# Side-chain requirements of a minibinder against a DUF2199 protein

The target was a DUF2199 domain-containing protein from Alphaproteobacteria: MTSSERVFEYTCVCCGIPCKGTPAFGYDMPIEVMDIPEDERLERVWLDADICAIDDRQFFVKGLLDIPVQGVKEPLSWGLWVTQTEEELNAYEDTRGSDRTGVVTRGQITVTMPGYHCLDQSGKNHRLSCELIGQPCGLRPIINLHPSKHILYRDHKFGISWDRAIELVARVPHH

The starting design was a 69-residue minibinder: MKFSMRPEDPPDHPRIWKAVRLLRKYFRSKGLKLLGWNVEVLGEREANAYFLVRTPEGEEVELEYYLIV

The site centered on target W46, a strand residue covered by W17, V20, R21 and R24 of the binder's first helix and W37 of its first strand. Around it, the acidic target residues D56, E86, E93 and D94 paired with basic side chains of the same helix. The binder's N-terminal loop extended to an outlying surface that included target F25, Y27, D28 and V172.

All structures and binding outcomes described here were predicted by a computer model of the interface, and none was measured. Mutations always refer to the binder, and target residues are marked as such.

## The ends of the helix and the first strand

The first variant combined P14E and R28Q, at opposite ends of the helix. P14 had rested against target R96, and R28 had formed a salt bridge with target D56. The variant was predicted to bind worse than the starting design. It could not be placed reliably on the target, so the lost bridge and the added negative charge near an acidic surface remained only possible causes.

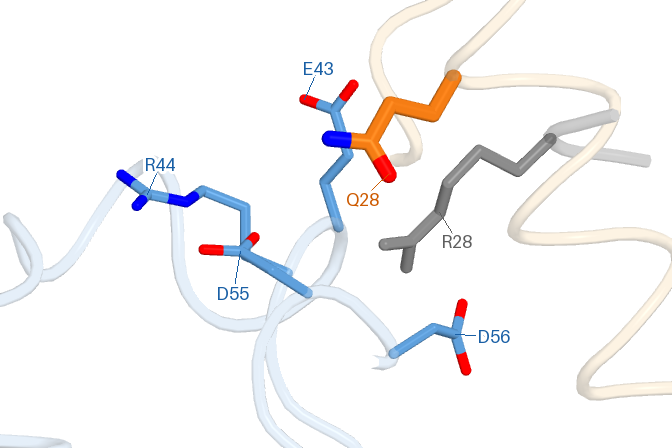
R28Q near target E43, R44, D55 and D56, with the old side chain in gray, the new one in orange and target residues in blue. Throughout, dashed lines are the polar contacts of just the one model drawn; the discussion ignores those that don't recur across predictions.

P14R and R28A changed the same two partners of target R96 and D56. Predicted affinity was essentially unchanged, and the starting design was kept. In a shifted pose, R14 hydrogen-bonded to the backbone of target D94, while A28 made no lasting contact. Binder K25 gained a salt bridge to target D56, which may have compensated for the one removed.

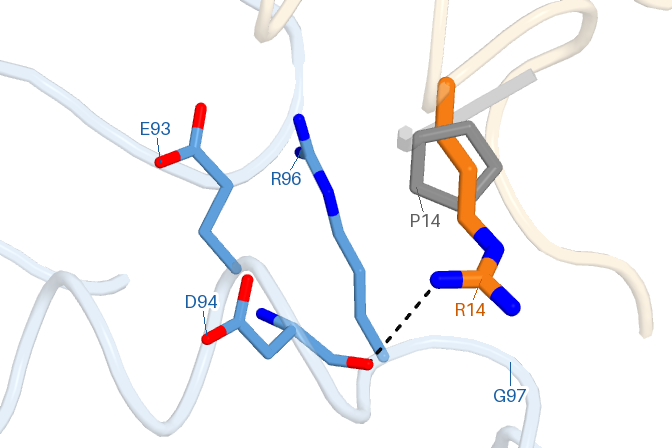
P14R beside target E93, D94, R96 and G97.

R28H replaced the arginine paired with target D56, and W37F reduced the size of an aromatic residue lying against target W46. This variant was favored by the calculation and became the best design so far. F37 still met target W46, whereas H28 only grazed target E43 and D56. The binder moved: its first three residues gave up contacts with the outlying surface, M5 reached target L42, P7 reached target W46, and D9 hydrogen-bonded to the backbone of target A49. The smaller side chains may have let it settle around the central strand, although their contributions could not be separated.

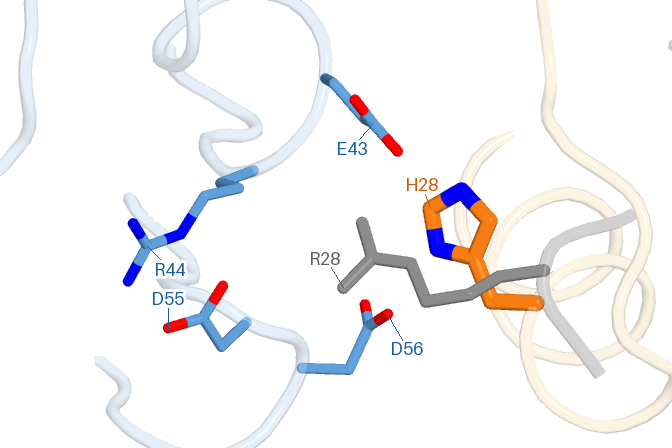
R28H with target E43, R44, D55 and D56.

## The N-terminal loop and the helix–strand junction

On this new background, D9E was paired with K18R. D9 had lain against target D48 and A49, and K18 had touched target N90, E93 and D94, forming a backbone hydrogen bond with the first and a salt bridge with the last. Predicted affinity fell sharply, and no dependable binding mode emerged. Both mutations preserved charge, which suggested that length or shape mattered at one or both positions.

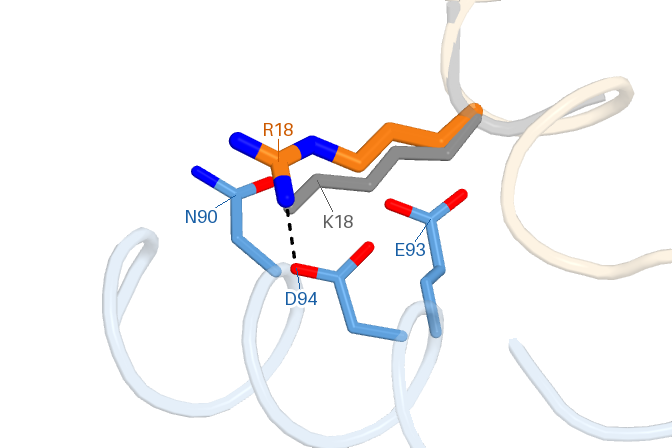
K18R facing target N90, E93 and D94.

M5I and D9P both lay in the loop, where M5 had touched target L42 and D9 had bonded to the backbone of target A49. The variant was inferior by the score to the best design so far. I5 moved to target F25, P9 made only marginal contact with target A49 and R140, and P7 left target W46. The N-terminus returned to target Y27 and D28, an exchange that apparently did not repay the loss of central contacts.

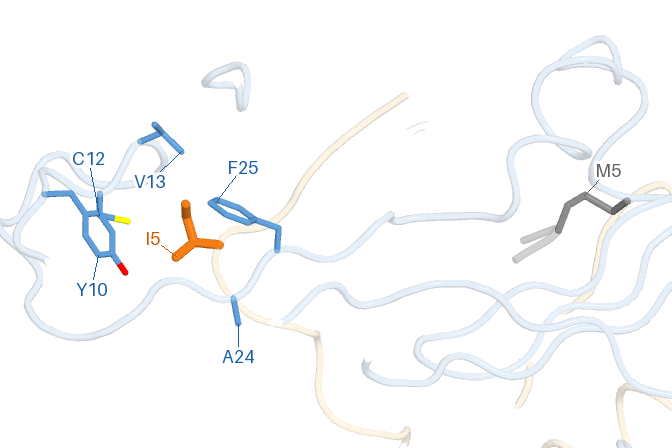
M5I near target Y10, C12, V13, A24 and F25, with the old binder superimposed on the new pose.

K30Q altered a residue late in the helix, and L34V one in the following strand. Neither original side chain had made a persistent contact with the target. The pair was expected to enhance affinity greatly, and this variant, which also carried R28H and W37F, became the best design so far. Q30 and V34 likewise stayed off the target, and the one contact gained, between M5 and target E43, hardly explained so large a change. An indirect effect was plausible, since valine's branched side chain favors strands, but neither mutation was tested alone.

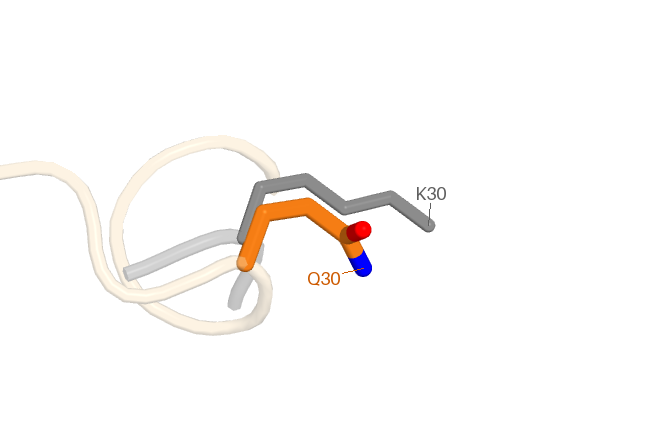
K30Q, with no target residue near enough to be shown.

P7K and K33L were then introduced into that design. P7 had lain against target W46, and K33 had formed a salt bridge with target E43. The calculation strongly disfavored the variant. K7 found no stable partner, and L33 touched target E43 but could not pair with its charge. The binder shifted and lost loop contacts with target E43 and D48. Removing either the proline ring or the salt bridge could have loosened this arrangement.

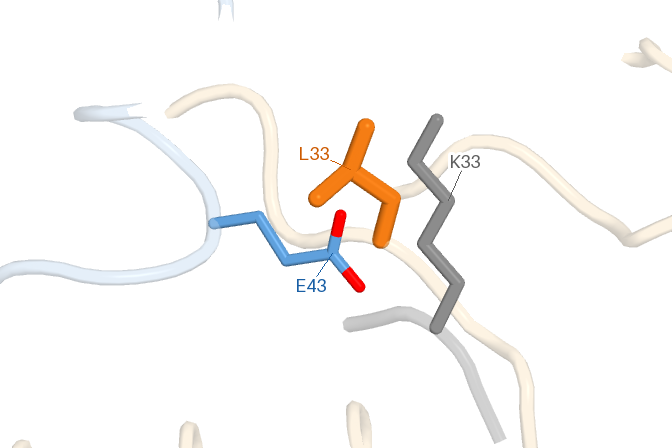
K33L next to target E43.

P7R replaced the same proline on target W46, while K18R replaced the lysine held by target N90, E93 and D94. The variant was predicted to bind far worse, and its position on the target was uncertain. K18R had now appeared in two large losses, as had a basic residue at position 7, but always alongside another mutation.

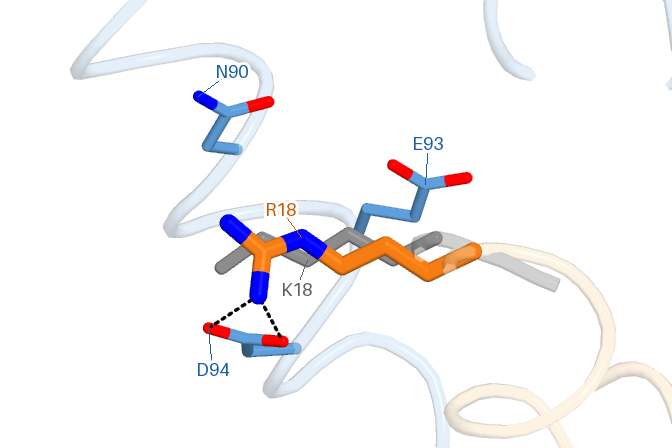
K18R and the neighboring target residues N90, E93 and D94.

R6Y was combined with H28N. In the best design so far, R6 had rested on target L42 and H28 had hydrogen-bonded to target D56. Predicted affinity dropped steeply, with no well-defined complex to interpret. Asparagine can donate a hydrogen bond but may not have reached as far as histidine, and a rigid tyrosine ring may have fitted poorly where a flexible arginine had lain.

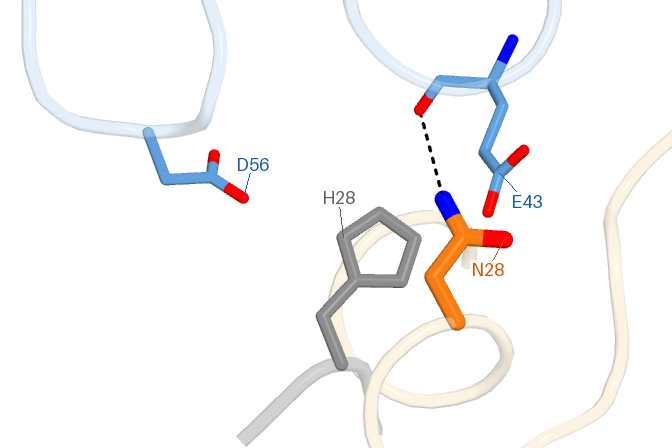
H28N near target E43 and D56.

D9E lengthened the residue beside target D48 and A49, and P11L replaced a proline that had touched target R96. The variant was markedly inferior by the score. L11 kept the contact with target R96, but E9 no longer held the target. Binder P7 and P10 moved against target D48, and R15 lost its hydrogen bond to the backbone of target D94. Together with the earlier substitutions at position 9, this suggested that aspartate's short reach suited the backbone of target A49, despite the negative charge nearby.

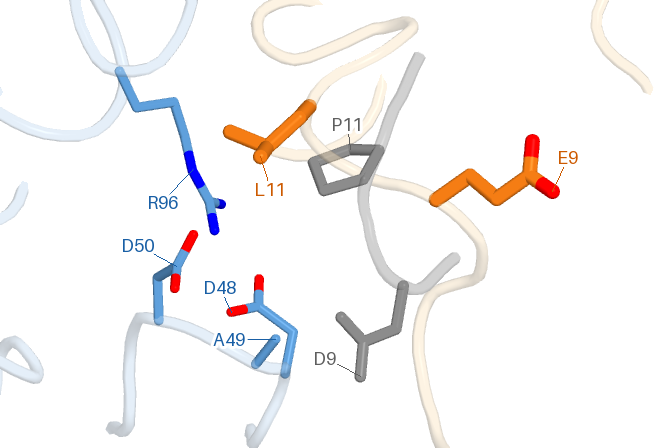
D9E and P11L with target D48, A49, D50 and R96.

## The central tryptophan and its acidic rim

E8R reversed the charge of a loop residue that had only brushed target D48. It came with R21K, at an arginine that had covered target W46, hydrogen-bonded to target N90 and formed a salt bridge with target E93. These mutations were expected to reduce affinity substantially. K21 retained the packing and the bridge but lacked the hydrogen bond, while R8 met target L64 in a shifted pose that separated D9 from target D48. Arginine's broad guanidinium group probably served several partners better than lysine could, although the loop change may also have contributed.

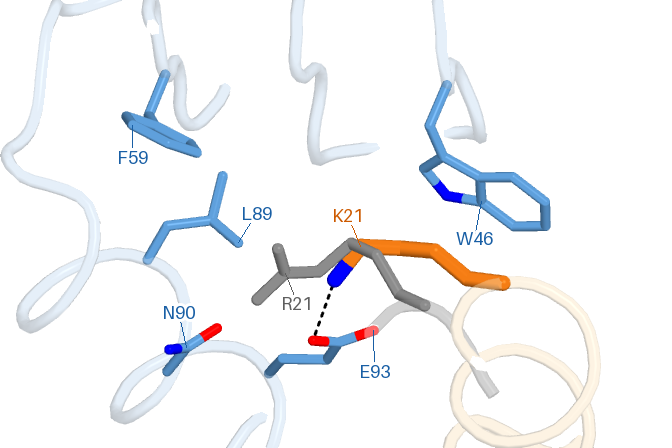
R21K among target W46, F59, L89, N90 and E93.

H28A and K33E changed the histidine bonded to target D56 and the lysine paired with target E43. Predicted binding was much weaker, and the model settled on no reliable placement. Alanine has no hydrogen-bonding side chain, and E33 would have faced a like charge. Because A28 had been tolerated in an earlier variant, the charge reversal was the likelier cause, though the backgrounds differed.

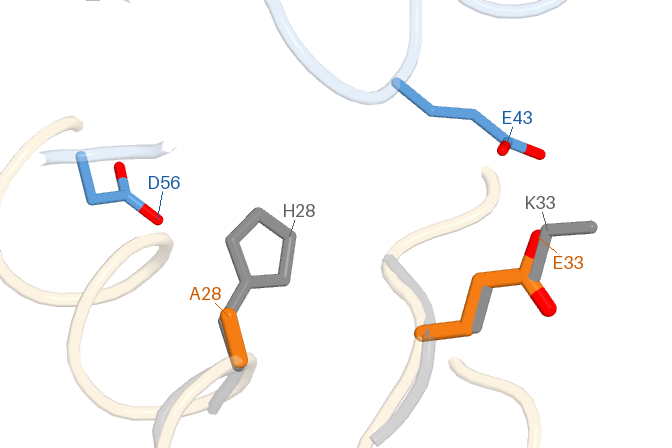
H28A and K33E near target D56 and E43, with the variant overlaid on the earlier design's pose.

K25N was made together with F37V. K25 had lain against target D56 and formed a salt bridge with target E86, and F37 had contacted target W46. The variant was heavily disfavored by the calculation and gave no trustworthy bound structure. A short, neutral asparagine could not reproduce the bridge, and valine probably offered too little surface to the target tryptophan.

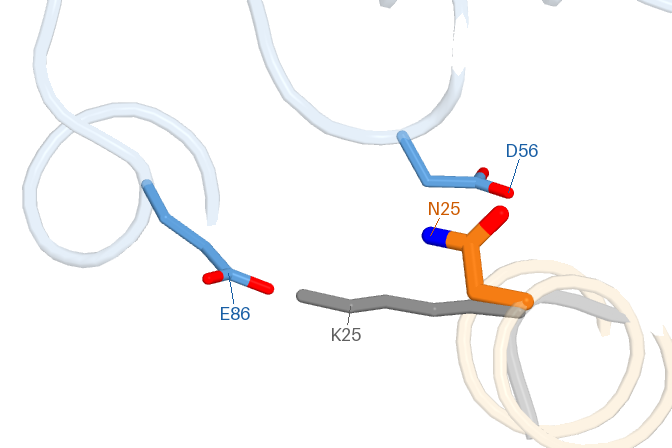
K25N near target D56 and E86, with the variant overlaid on the earlier design's pose.

W17R and F37I exchanged two aromatic neighbors of target W46 for a charged and an aliphatic residue. Predicted affinity fell by a wide margin. As the pose shifted, R17 formed a salt bridge with target D48 but also approached the positive target R96, and I37 scarcely reached target W46. The new ion pair appeared to be a poor substitute for aromatic packing.

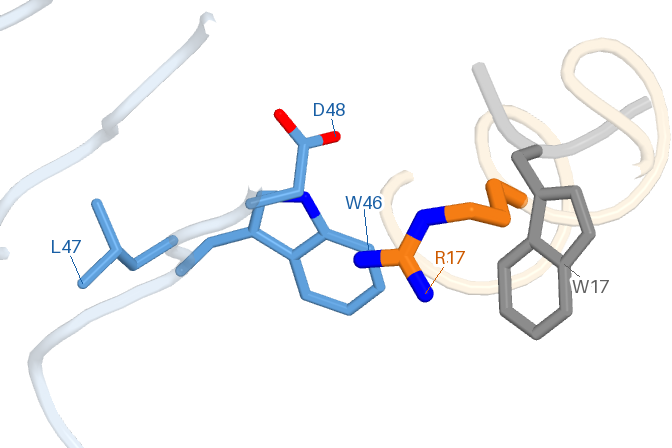
W17R beside target W46, L47 and D48.

## The loop, helix and strand around the core

R6I replaced the arginine on target L42, and R15P replaced a helical arginine that had hydrogen-bonded to the backbone of target D94. The variant was predicted to bind much worse. I6 lay only lightly against target A24, P15 had no regular partner, and the displaced binder lost the bond from D9 to target A49. Proline cannot donate a hydrogen bond and may have distorted the start of the helix, while the change at position 6 may have helped release the loop.

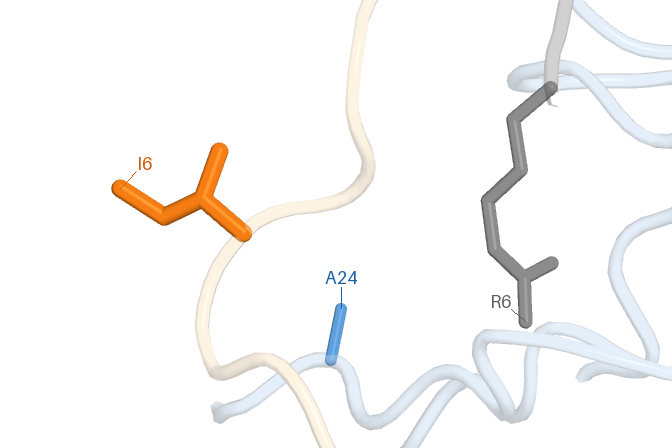
R6I near target A24, with the old binder superimposed on the new pose.

V34L and F37W restored two starting residues in the strand while keeping H28 and Q30. V34 had made no sustained target contact, and F37 had lain against target W46. The variant was far inferior by the score. W37 still met target W46, and L34 skimmed target L42 and E43. The loop, however, left all three of those residues, and the N-terminus returned to target F25, D28 and V172. This implied that V34, F37 or both helped keep the loop at the center of the site.

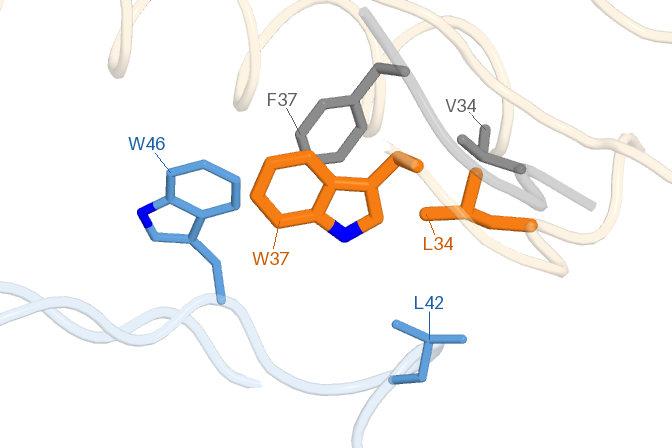
F37W and V34L with target L42 and W46.

D9V altered the residue bonded to the backbone of target A49, and R21S shortened the side chain that had spanned target W46, N90 and E93. A large reduction in affinity was predicted, and the bound arrangement was unresolved. Valine lacks a polar side chain, and serine was presumably too short to replace the arginine's contacts.

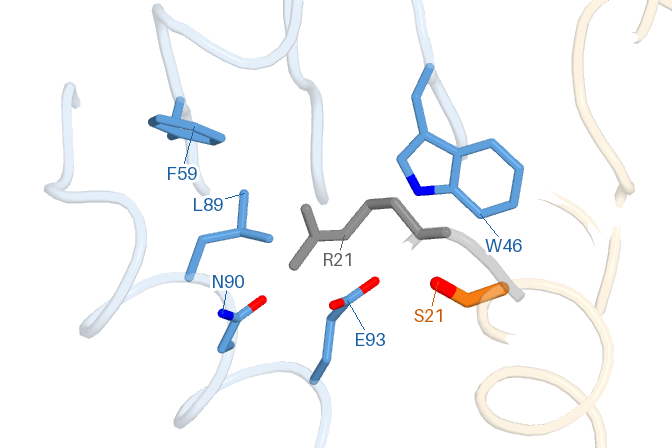
R21S with target W46, F59, L89, N90 and E93.

P7T and V20W changed two compact residues that had both rested against target W46, one from the loop and one from the helix. The calculation disfavored this variant by a large margin and yielded no convincing placement. Tryptophan may have overfilled the space occupied by valine, and threonine would have relaxed the backbone constraint imposed by proline.

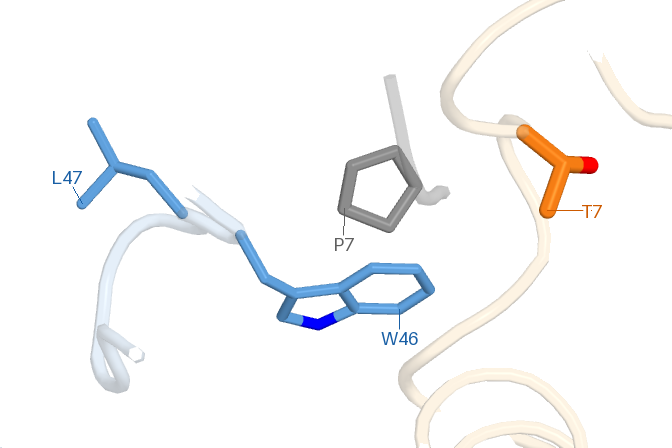
P7T near target W46 and L47, with the variant overlaid on the earlier design's pose.

## The interface as a whole

The best design overall carried R28H, K30Q, L34V and W37F. It had a confidently modelled interface and was predicted to bind far better than the starting design.

Its sequence was: MKFSMRPEDPPDHPRIWKAVRLLRKYFHSQGLKVLGFNVEVLGEREANAYFLVRTPEGEEVELEYYLIV

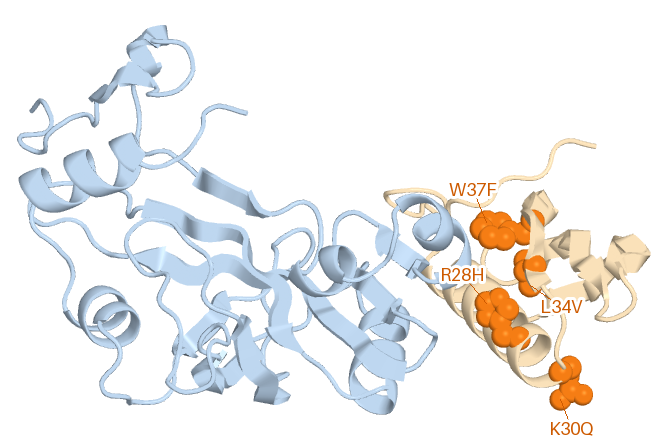
The final complex, with the target in pale blue, the binder in pale orange and side chains that differ from the start as orange spheres.

The predictions favored a binder that enclosed target W46 with closely fitted side chains: aromatic W17 and F37, compact P7 and V20, and the long arginines R21 and R24. Around this core they favored basic residues and hydrogen-bond donors facing the acidic rim. K18 paired with target D94, R21 with target E93 and N90, K25 with target E86, K33 with target E43, and both R24 and H28 with target D56. The preferred loop stayed near the center, with M5 and R6 on target L42 and the short D9 bonded to the backbone of target A49. Q30 and V34 were favored as a pair, apparently through an indirect effect.

Because mutations were made in pairs, these preferences remained inferences for any single position. With that limit, the predictions argued against replacing the aromatics around target W46 with charged or aliphatic residues, enlarging V20, substituting P7 or D9, putting proline at position 15, or placing an acid opposite target E43. Even variants containing the charge-preserving D9E, K18R or R21K were strongly disfavored, suggesting that this site called for a match in side-chain length and shape as well as charge.